# Shaping a nanobody against a Mesorhizobium DUF982 protein

The starting design is a 125-residue nanobody that sets all three of its binding loops against a mostly helical surface of its target, a DUF982 domain-containing protein from an unclassified Mesorhizobium. Every structure here is a computer model, and every binding outcome is a prediction drawn from those models, with nothing measured.

Target: MATHWFSPPVYVRTDRPGVTYGCNSVEGAAEELLKWTKMGPKWRKAVQVCIDAVEDRATPEEARKAFEAAAKEEGMLLPQ

Starting nanobody: QVQLVESGGGSVQAGGSLRLSCAASGKTIALNVFGWFRQAPGKEREGVAALRRIRGTTYYADSVKGRFTVSLDNAKNTVYLQMNSLKPEDTALYYCAARMLSSGGYLDPSEYNYWGQGTQVTVSA

Predicted structure:
Amino acid sequence: MATHWFSPPVYVRTDRPGVTYGCNSVEGAAEELLKWTKMGPKWRKAVQVCIDAVEDRATPEEARKAFEAAAKEEGMLLPQ
Amino acid sequence: QVQLVESGGGSVQAGGSLRLSCAASGKTIALNVFGWFRQAPGKEREGVAALRRIRGTTYYADSVKGRFTVSLDNAKNTVYLQMNSLKPEDTALYYCAARMLSSGGYLDPSEYNYWGQGTQVTVSA
């Protein structure tokens, strides 16, 4: 299956202090979302958009924006 | 977290029917693909049926087409496997599985993140 890439990456914290992840795909974003615990409204939106993007019902850019908002909500978003 | 709990297994004579249920709980909004798998003694786990929640698309192993039907009750977060015209070769431990992304490989057990503990189906001649 073709990976759903987006750019620029969304940079997020990982569970390792001082280690960051530059997320550049819908698939990568989905993996990070599943680790997160707050399950707030931005998280719920990002899950839905990532599912839709893999099914070609949304664009990778829409998933990037939704993931960025979810990362901010979770307290994981880093400056670029 | 996600939990999957299967039920409905049992013993039945050949030609009989059983309905398996798989109740999902936890982060169920993230579950878009559900699969049924089975493993007979001495054999590899194999895909039986799968369902994509949003699209509604279903997939079946050739050995069960026309006899088994997978379905979903979204309100109950419960996936069903209706098994008709059962044969002794359908005897196996049946597992429910789920994943978030619809990226193919729907009958491939390596593509699934979450698994139930299984329910036994035994079909006697």

Residues are numbered sequentially along each chain, without an antibody numbering scheme. CDR1 lies against the target's Met39, Trp43 and Arg44, while CDR2 points arginines at the target's Glu55. CDR3 covers a largely hydrophobic patch formed by the target's Ala30, Leu34, Val47, Ile51 and Val54.

Each mutant is built on the best design so far, called the template, and compared with it.

## 1. Position 27

The nanobody's Lys27, in CDR1, hydrogen-bonds to the backbone of the target's Leu34 and Trp36 and rests against Met39 and Trp43. In which direction does phenylalanine in place of Lys27 push binding?

Downward, the model predicts. The ring still meets Met39 and Trp43, but the hydrogen bonds vanish, and the nanobody's Ile29 loses touch with Trp43. Lysine probably suits this spot because it pairs a greasy stem with a tip that donates hydrogen bonds.

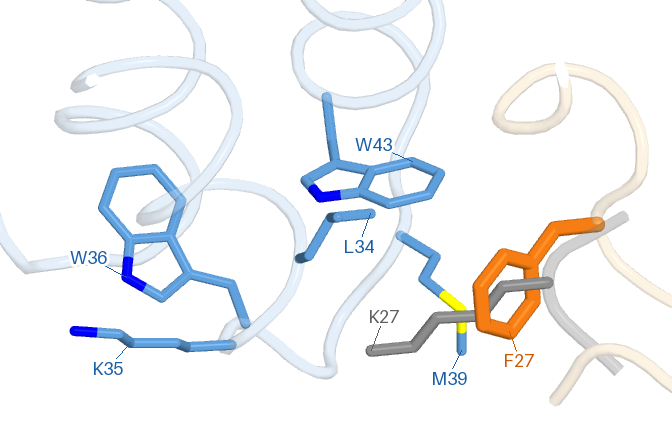
Phenylalanine in place of Lys27 near the target's Leu34, Trp36, Met39 and Trp43, with the old side chain gray, the new one orange and target residues blue. Each close-up shows one of several predicted models, with close polar atoms joined by dashes; the text follows the consensus of the predictions, so the two can differ.

## 2. Position 53

Arg53, in the nanobody's CDR2, has no lasting contact with the target. Is proline in place of Arg53 deleterious to binding?

Yes, and the predicted loss is large. Proline makes no steady contact either, so contacts don't explain it. Its rigid ring may distort the loop that presents the neighboring Arg52 and Arg55.

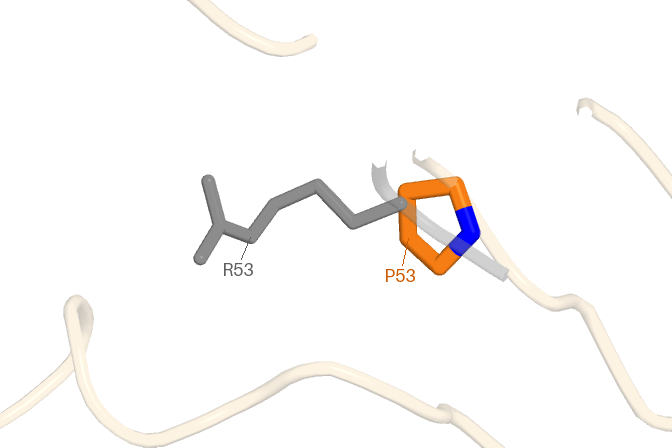
Proline in place of Arg53, with no target residue close enough to draw.

## 3. Position 100

Met100, in CDR3, nestles among the target's Ala30, Leu34, Val47 and Ile51. Does leucine in place of Met100 reduce affinity?

Yes, predicted affinity falls sharply, and the model can no longer place the nanobody with confidence. Leucine is also hydrophobic, but it is shorter and branched, so the site may depend on methionine's slender, flexible shape.

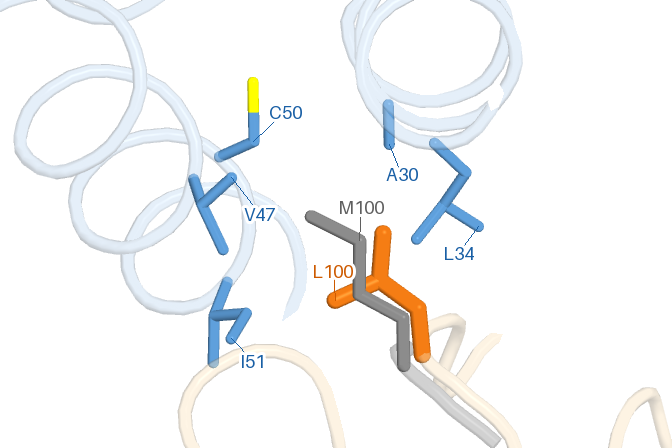
Leucine in place of Met100 among the target's Ala30, Leu34, Val47, Cys50 and Ile51.

## 4. Positions 100, 101 and 103

Beside Met100 and its hydrophobic patch, the nanobody's Leu101 touches the target's Glu27, Ala30 and Val54, and Ser103 touches the target's Met1. Does tyrosine in place of both Met100 and Leu101, with isoleucine in place of Ser103, strengthen binding?

No, modelled binding gets much weaker, and the nanobody adopts a different pose. Tyr101 lands on the target's Leu34 and Lys35, while Tyr100 and Ile103 find no steady partner. The larger side chains may not fit the original arrangement, though no single swap can be blamed.

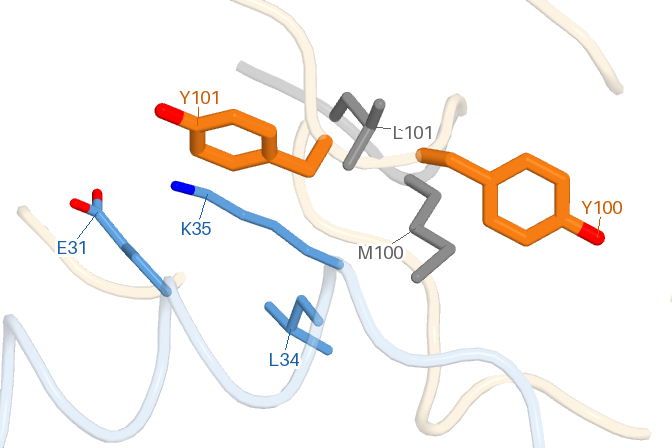
Tyrosines in place of Met100 and Leu101 near the target's Glu31, Leu34 and Lys35, with the old binder laid onto the new pose.

## 5. Positions 29, 54 and 103

The nanobody's Ile29 leans on the target's Trp43 and Arg44, and its Ser103 on Met1. Its Ile54 only grazes the target's Ile51, Asp52, Glu55 and Arg57. Are valine in place of Ile29, lysine in place of Ile54 and glycine in place of Ser103 tolerated without loss of affinity?

Yes, and predicted affinity even improves, making this the new template. Val29 stays on Trp43, and its backbone hydrogen-bonds to the target's Gln48. Lys54 also bonds to Gln48, lies against Ile51 and forms a salt bridge with Asp52, despite the positive Arg57 nearby. Gly103 hardly reaches Met1, while the nanobody's Leu101 gains contact with Ile51. The added polar contacts may help, but the credit belongs to the swaps as a group.

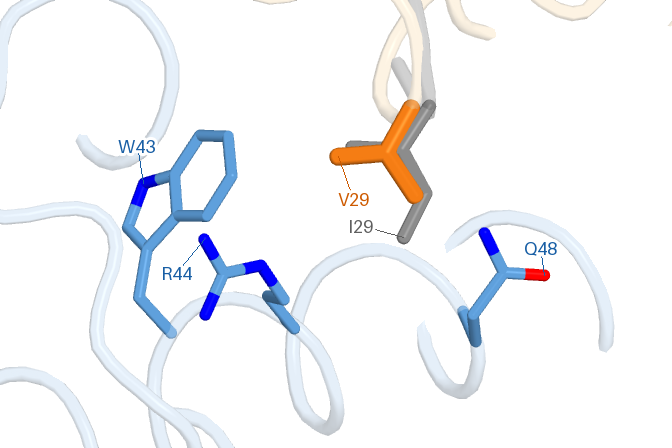
Valine in place of Ile29 beside the target's Trp43, Arg44 and Gln48.

## 6. Positions 27, 52 and 102

Lys27 holds the target's backbone at Leu34 and Trp36. The nanobody's Arg52 forms a salt bridge with the target's Glu55, and Ser102 hydrogen-bonds to the same glutamate. Should the combination of methionine in place of Lys27, tyrosine in place of Arg52 and lysine in place of Ser102 be avoided?

Yes, computed binding drops steeply, and no reliable pose emerges. Disturbing polar anchors in all three loops at once is a plausible cause, though the share of each is unknown.

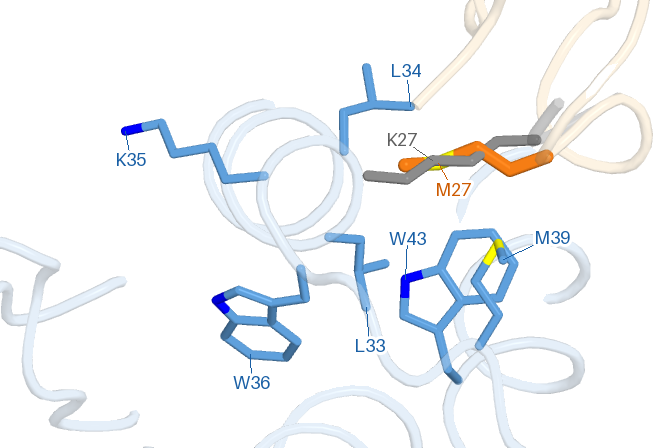
Methionine in place of Lys27 near the target's Leu34, Trp36, Met39 and Trp43.

## 7. Position 107

Leu107, in CDR3, makes no steady contact with the target. In which direction does tyrosine in place of Leu107 push binding?

Upward, by prediction, and the mutant becomes the template. Tyrosine doesn't engage the target either, so the contacts offer no explanation. It might help support the shape of CDR3.

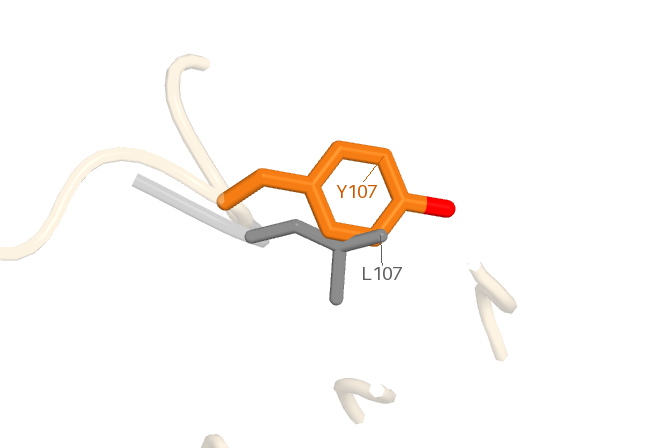
Tyrosine in place of Leu107, with no target residue near enough to show.

## 8. Position 54

The template's Lys54 reaches the target's Gln48, Ile51 and Asp52 and sits close to Arg57. Is serine in place of Lys54 deleterious to binding?

No, it is predicted to be about neutral, and the template keeps lysine. Serine gives up those contacts and hydrogen-bonds to the target's Glu55 instead. The nanobody's Ala30 also settles against Val47, and its Arg52 against Glu55. These gains, and relief from a like charge near Arg57, may offset the lost salt bridge, which appears dispensable.

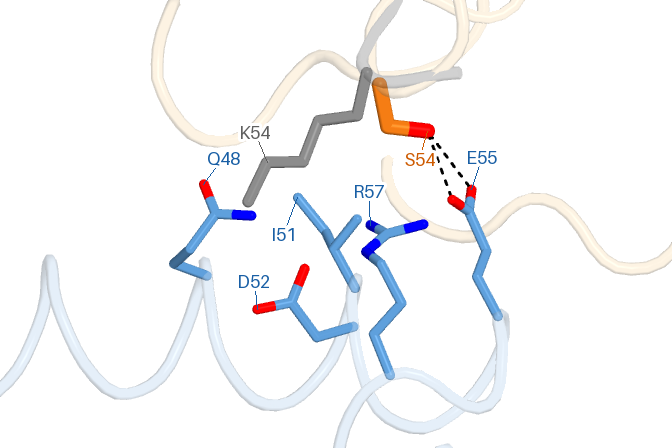
Serine in place of Lys54 near the target's Gln48, Ile51, Asp52, Glu55 and Arg57.

## 9. Positions 29, 30 and 101

In the nanobody, Val29 rests on the target's Trp43, and Ala30 just brushes Leu34, Trp43 and Val47. Leu101 lies across the target's Glu27, Ala30, Cys50, Ile51 and Val54. Do leucine in place of Val29, asparagine in place of Ala30 and tryptophan in place of Leu101 reduce affinity?

Yes, modelled affinity decreases greatly, and the pose becomes uncertain. Every swap adds bulk, so crowding is a reasonable guess, but their effects can't be separated.

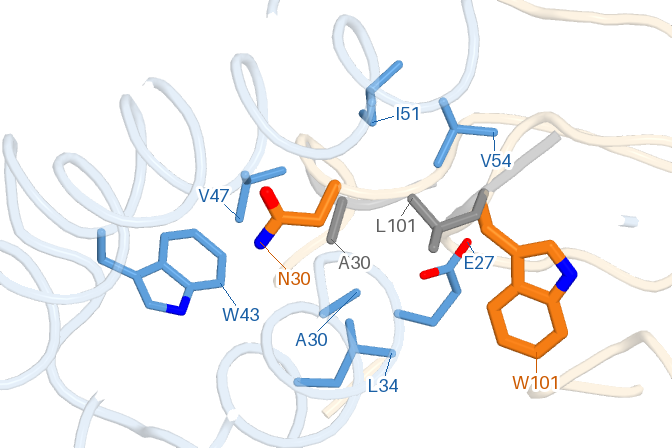
Tryptophan in place of Leu101 and asparagine in place of Ala30, laid onto the earlier pose near the target's Glu27, Leu34, Trp43, Val47 and Val54.

## 10. Position 100

The template's Met100 still occupies the patch made by the target's Ala30, Leu34, Val47 and Ile51. Does phenylalanine in place of Met100 strengthen binding?

No, binding is expected to be far weaker. The ring touches the same residues, so the contacts alone don't account for the loss. Taken with the leucine mutant, this suggests that the site selects for shape as well as hydrophobicity.

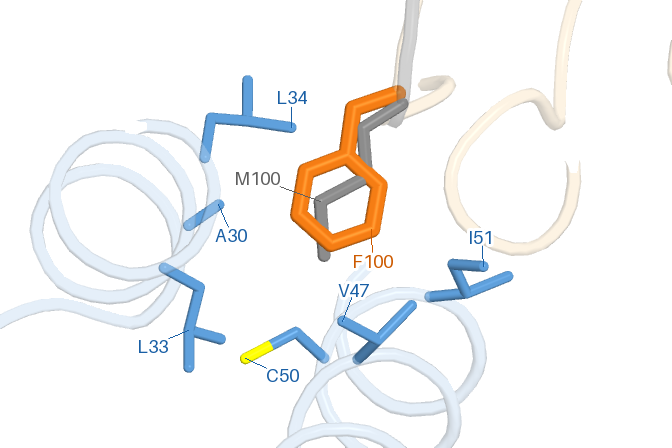
Phenylalanine in place of Met100 among the target's Ala30, Leu33, Leu34, Val47, Cys50 and Ile51.

## 11. Position 32

Asn32, in CDR1, sits against the target's Ile51 and hydrogen-bonds to Glu55. Is glycine in place of Asn32 tolerated without loss of affinity?

No, some predicted affinity is lost. With no side chain, glycine keeps neither contact, which probably explains the decline. It may also loosen the loop.

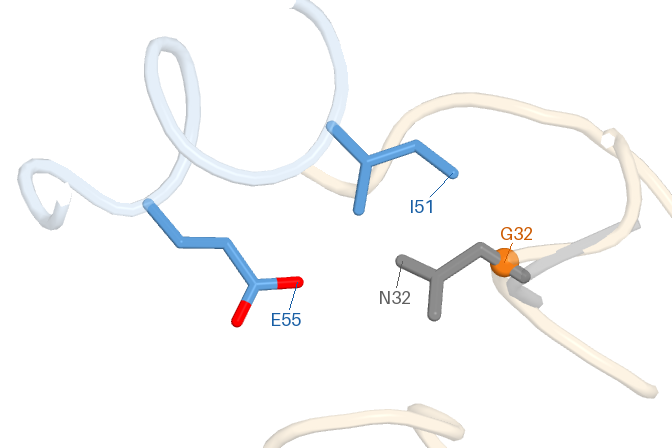
Glycine in place of Asn32 beside the target's Ile51 and Glu55.

## 12. Position 113

Asn113, late in CDR3, only skims the target's Leu34. Should threonine in place of Asn113 be avoided?

No, it boosts predicted binding, and the swap joins the template. Threonine has no steady contact with the target, so the interface gives no evident reason for the gain.

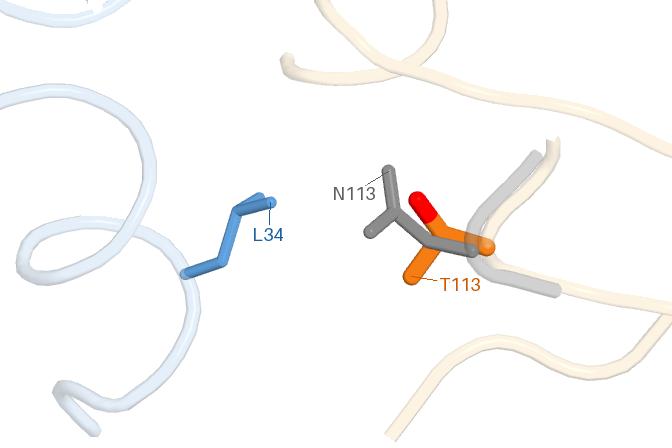
Threonine in place of Asn113, with the target's Leu34 drawn.

## 13. Position 52

The nanobody's Arg52 pairs its positive charge with the target's Glu55. In which direction does tyrosine in place of Arg52, on its own, push binding?

Downward, according to the model. Tyrosine touches and hydrogen-bonds to Glu55 but cannot form a salt bridge. The nanobody's Ala30 gains contact with Val47, yet Val29 loses its bond to Gln48, Asn32 its bond to Glu55, and Lys54 its contact with Ile51. Arginine's charge may help seat the surrounding residues.

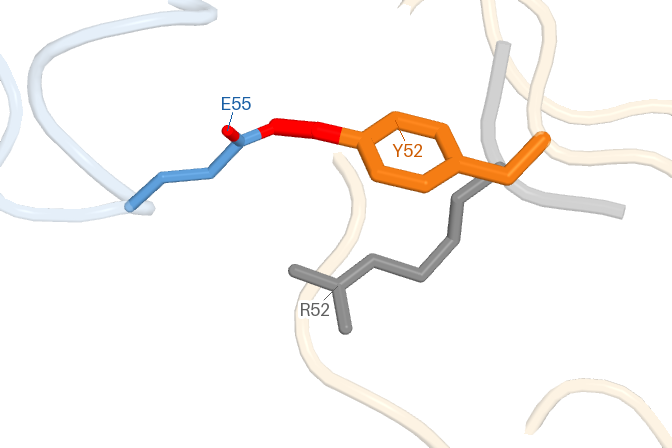
Tyrosine in place of Arg52 next to the target's Glu55.

## 14. Positions 55, 103 and 111

The nanobody's Arg55 grips the target's Glu55 through a salt bridge and a backbone hydrogen bond, close to Arg57. In CDR3, Gly103 scarcely meets the target's Met1, and Glu111 has no steady partner. Are aspartate in place of Arg55, tryptophan in place of Gly103 and phenylalanine in place of Glu111 deleterious to binding?

Yes, severely so in the prediction, which yields no trustworthy pose. Aspartate could repel Glu55 and tryptophan could crowd the target's N-terminus, but neither effect is isolated.

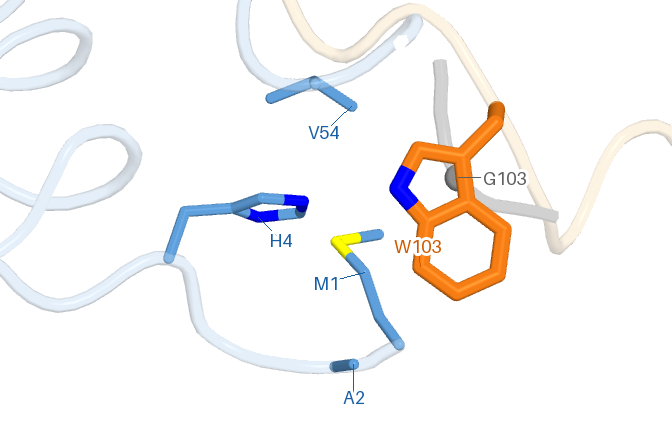
Tryptophan in place of Gly103, laid onto the earlier pose near the target's Met1, Ala2, His4 and Val54.

## 15. Positions 55, 103 and 114

Arg55 holds the target's Glu55, while the nanobody's Gly103 and Tyr114 lightly brush Met1 and Leu34, respectively. Do serine in place of Arg55, asparagine in place of Gly103 and leucine in place of Tyr114 reduce affinity?

Yes, computed affinity decreases substantially. Ser55 and Leu114 make no steady contacts, and Asn103 meets the target's Val54. The nanobody's Ala30 and Leu101 gain some packing, but Val29 loses its bond to Gln48 and Lys54 slips off Ile51. Losing Arg55 is a likely contributor, although it never changes alone.

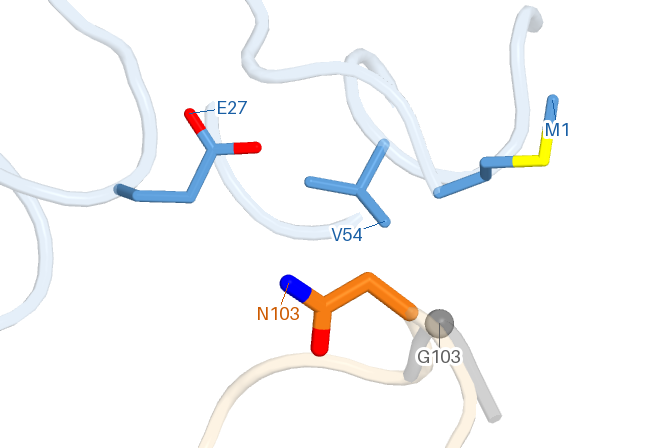
Asparagine in place of Gly103 near the target's Met1, Glu27 and Val54.

## 16. Positions 27, 30 and 54

The nanobody's Lys27 bonds to the target's backbone beside Met39 and Trp43, its Ala30 grazes Leu34, Trp43 and Val47, and its Lys54 reaches Gln48, Ile51 and Asp52. Do alanine in place of Lys27, threonine in place of Ala30 and serine in place of Lys54 strengthen binding?

No, predicted binding gets far weaker. Ala27 keeps only the contact with Met39. Thr30 presses on the residues that alanine grazed, Ser54 engages the target's Glu55 and Arg57, and Val29 loses its bond to Gln48. Since Ser54 alone is about neutral in an earlier template, suspicion falls on the CDR1 swaps, especially the loss of Lys27's hydrogen bonds.

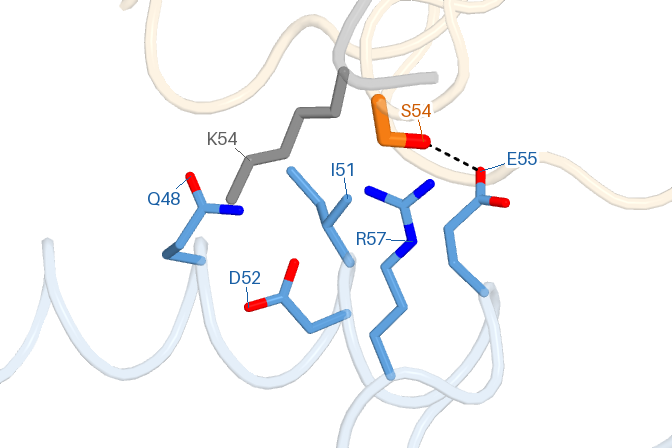
Serine in place of Lys54, with the target's Gln48, Ile51, Asp52, Glu55 and Arg57 drawn.

## What this target wants from a binder

The best design comes from mutant 12 and carries Val29, Lys54, Gly103, Tyr107 and Thr113. It is predicted to bind far better than the starting nanobody, and its interface is modelled with confidence.

Final nanobody: QVQLVESGGGSVQAGGSLRLSCAASGKTVALNVFGWFRQAPGKEREGVAALRRKRGTTYYADSVKGRFTVSLDNAKNTVYLQMNSLKPEDTALYYCAARMLSGGGYYDPSEYTYWGQGTQVTVSA

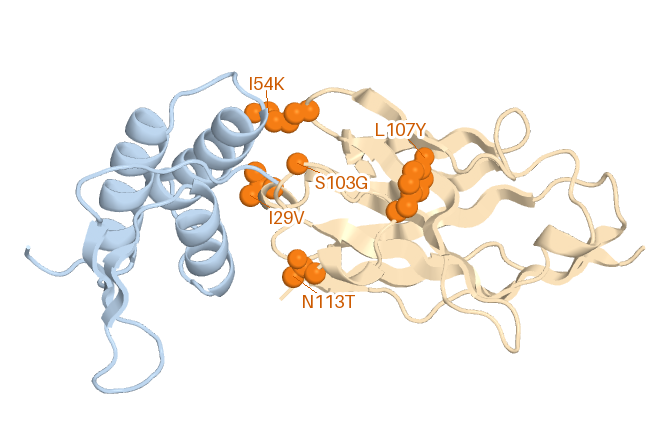
The whole final complex, with the target pale blue, the binder pale orange and the side chains that differ from the start as orange spheres.

The predictions favor a slender, flexible methionine at binder position 100, set among the target's Ala30, Leu34, Val47 and Ile51, with Leu101 alongside. They favor lysine at 27, which can lie on the target's Met39 and Trp43 while bonding to its backbone, and a compact valine at 29.

Around the target's Glu55, they favor positive charges and hydrogen-bond donors: the binder's Arg52, Arg55, Asn32 and Ser102. Single swaps support Arg52 and Asn32, while the case for Arg55, Ser102, Leu101 and Val29 rests on contacts and combined swaps. Position 54 accepts lysine or serine, and Tyr107 and Thr113 help without steady target contact.

The predictions argue against leucine or phenylalanine at 100, proline at 53, and swaps that strip the polar anchors from 27, 32 or 52. Combinations that put large rings at 101 or 103 also fare poorly.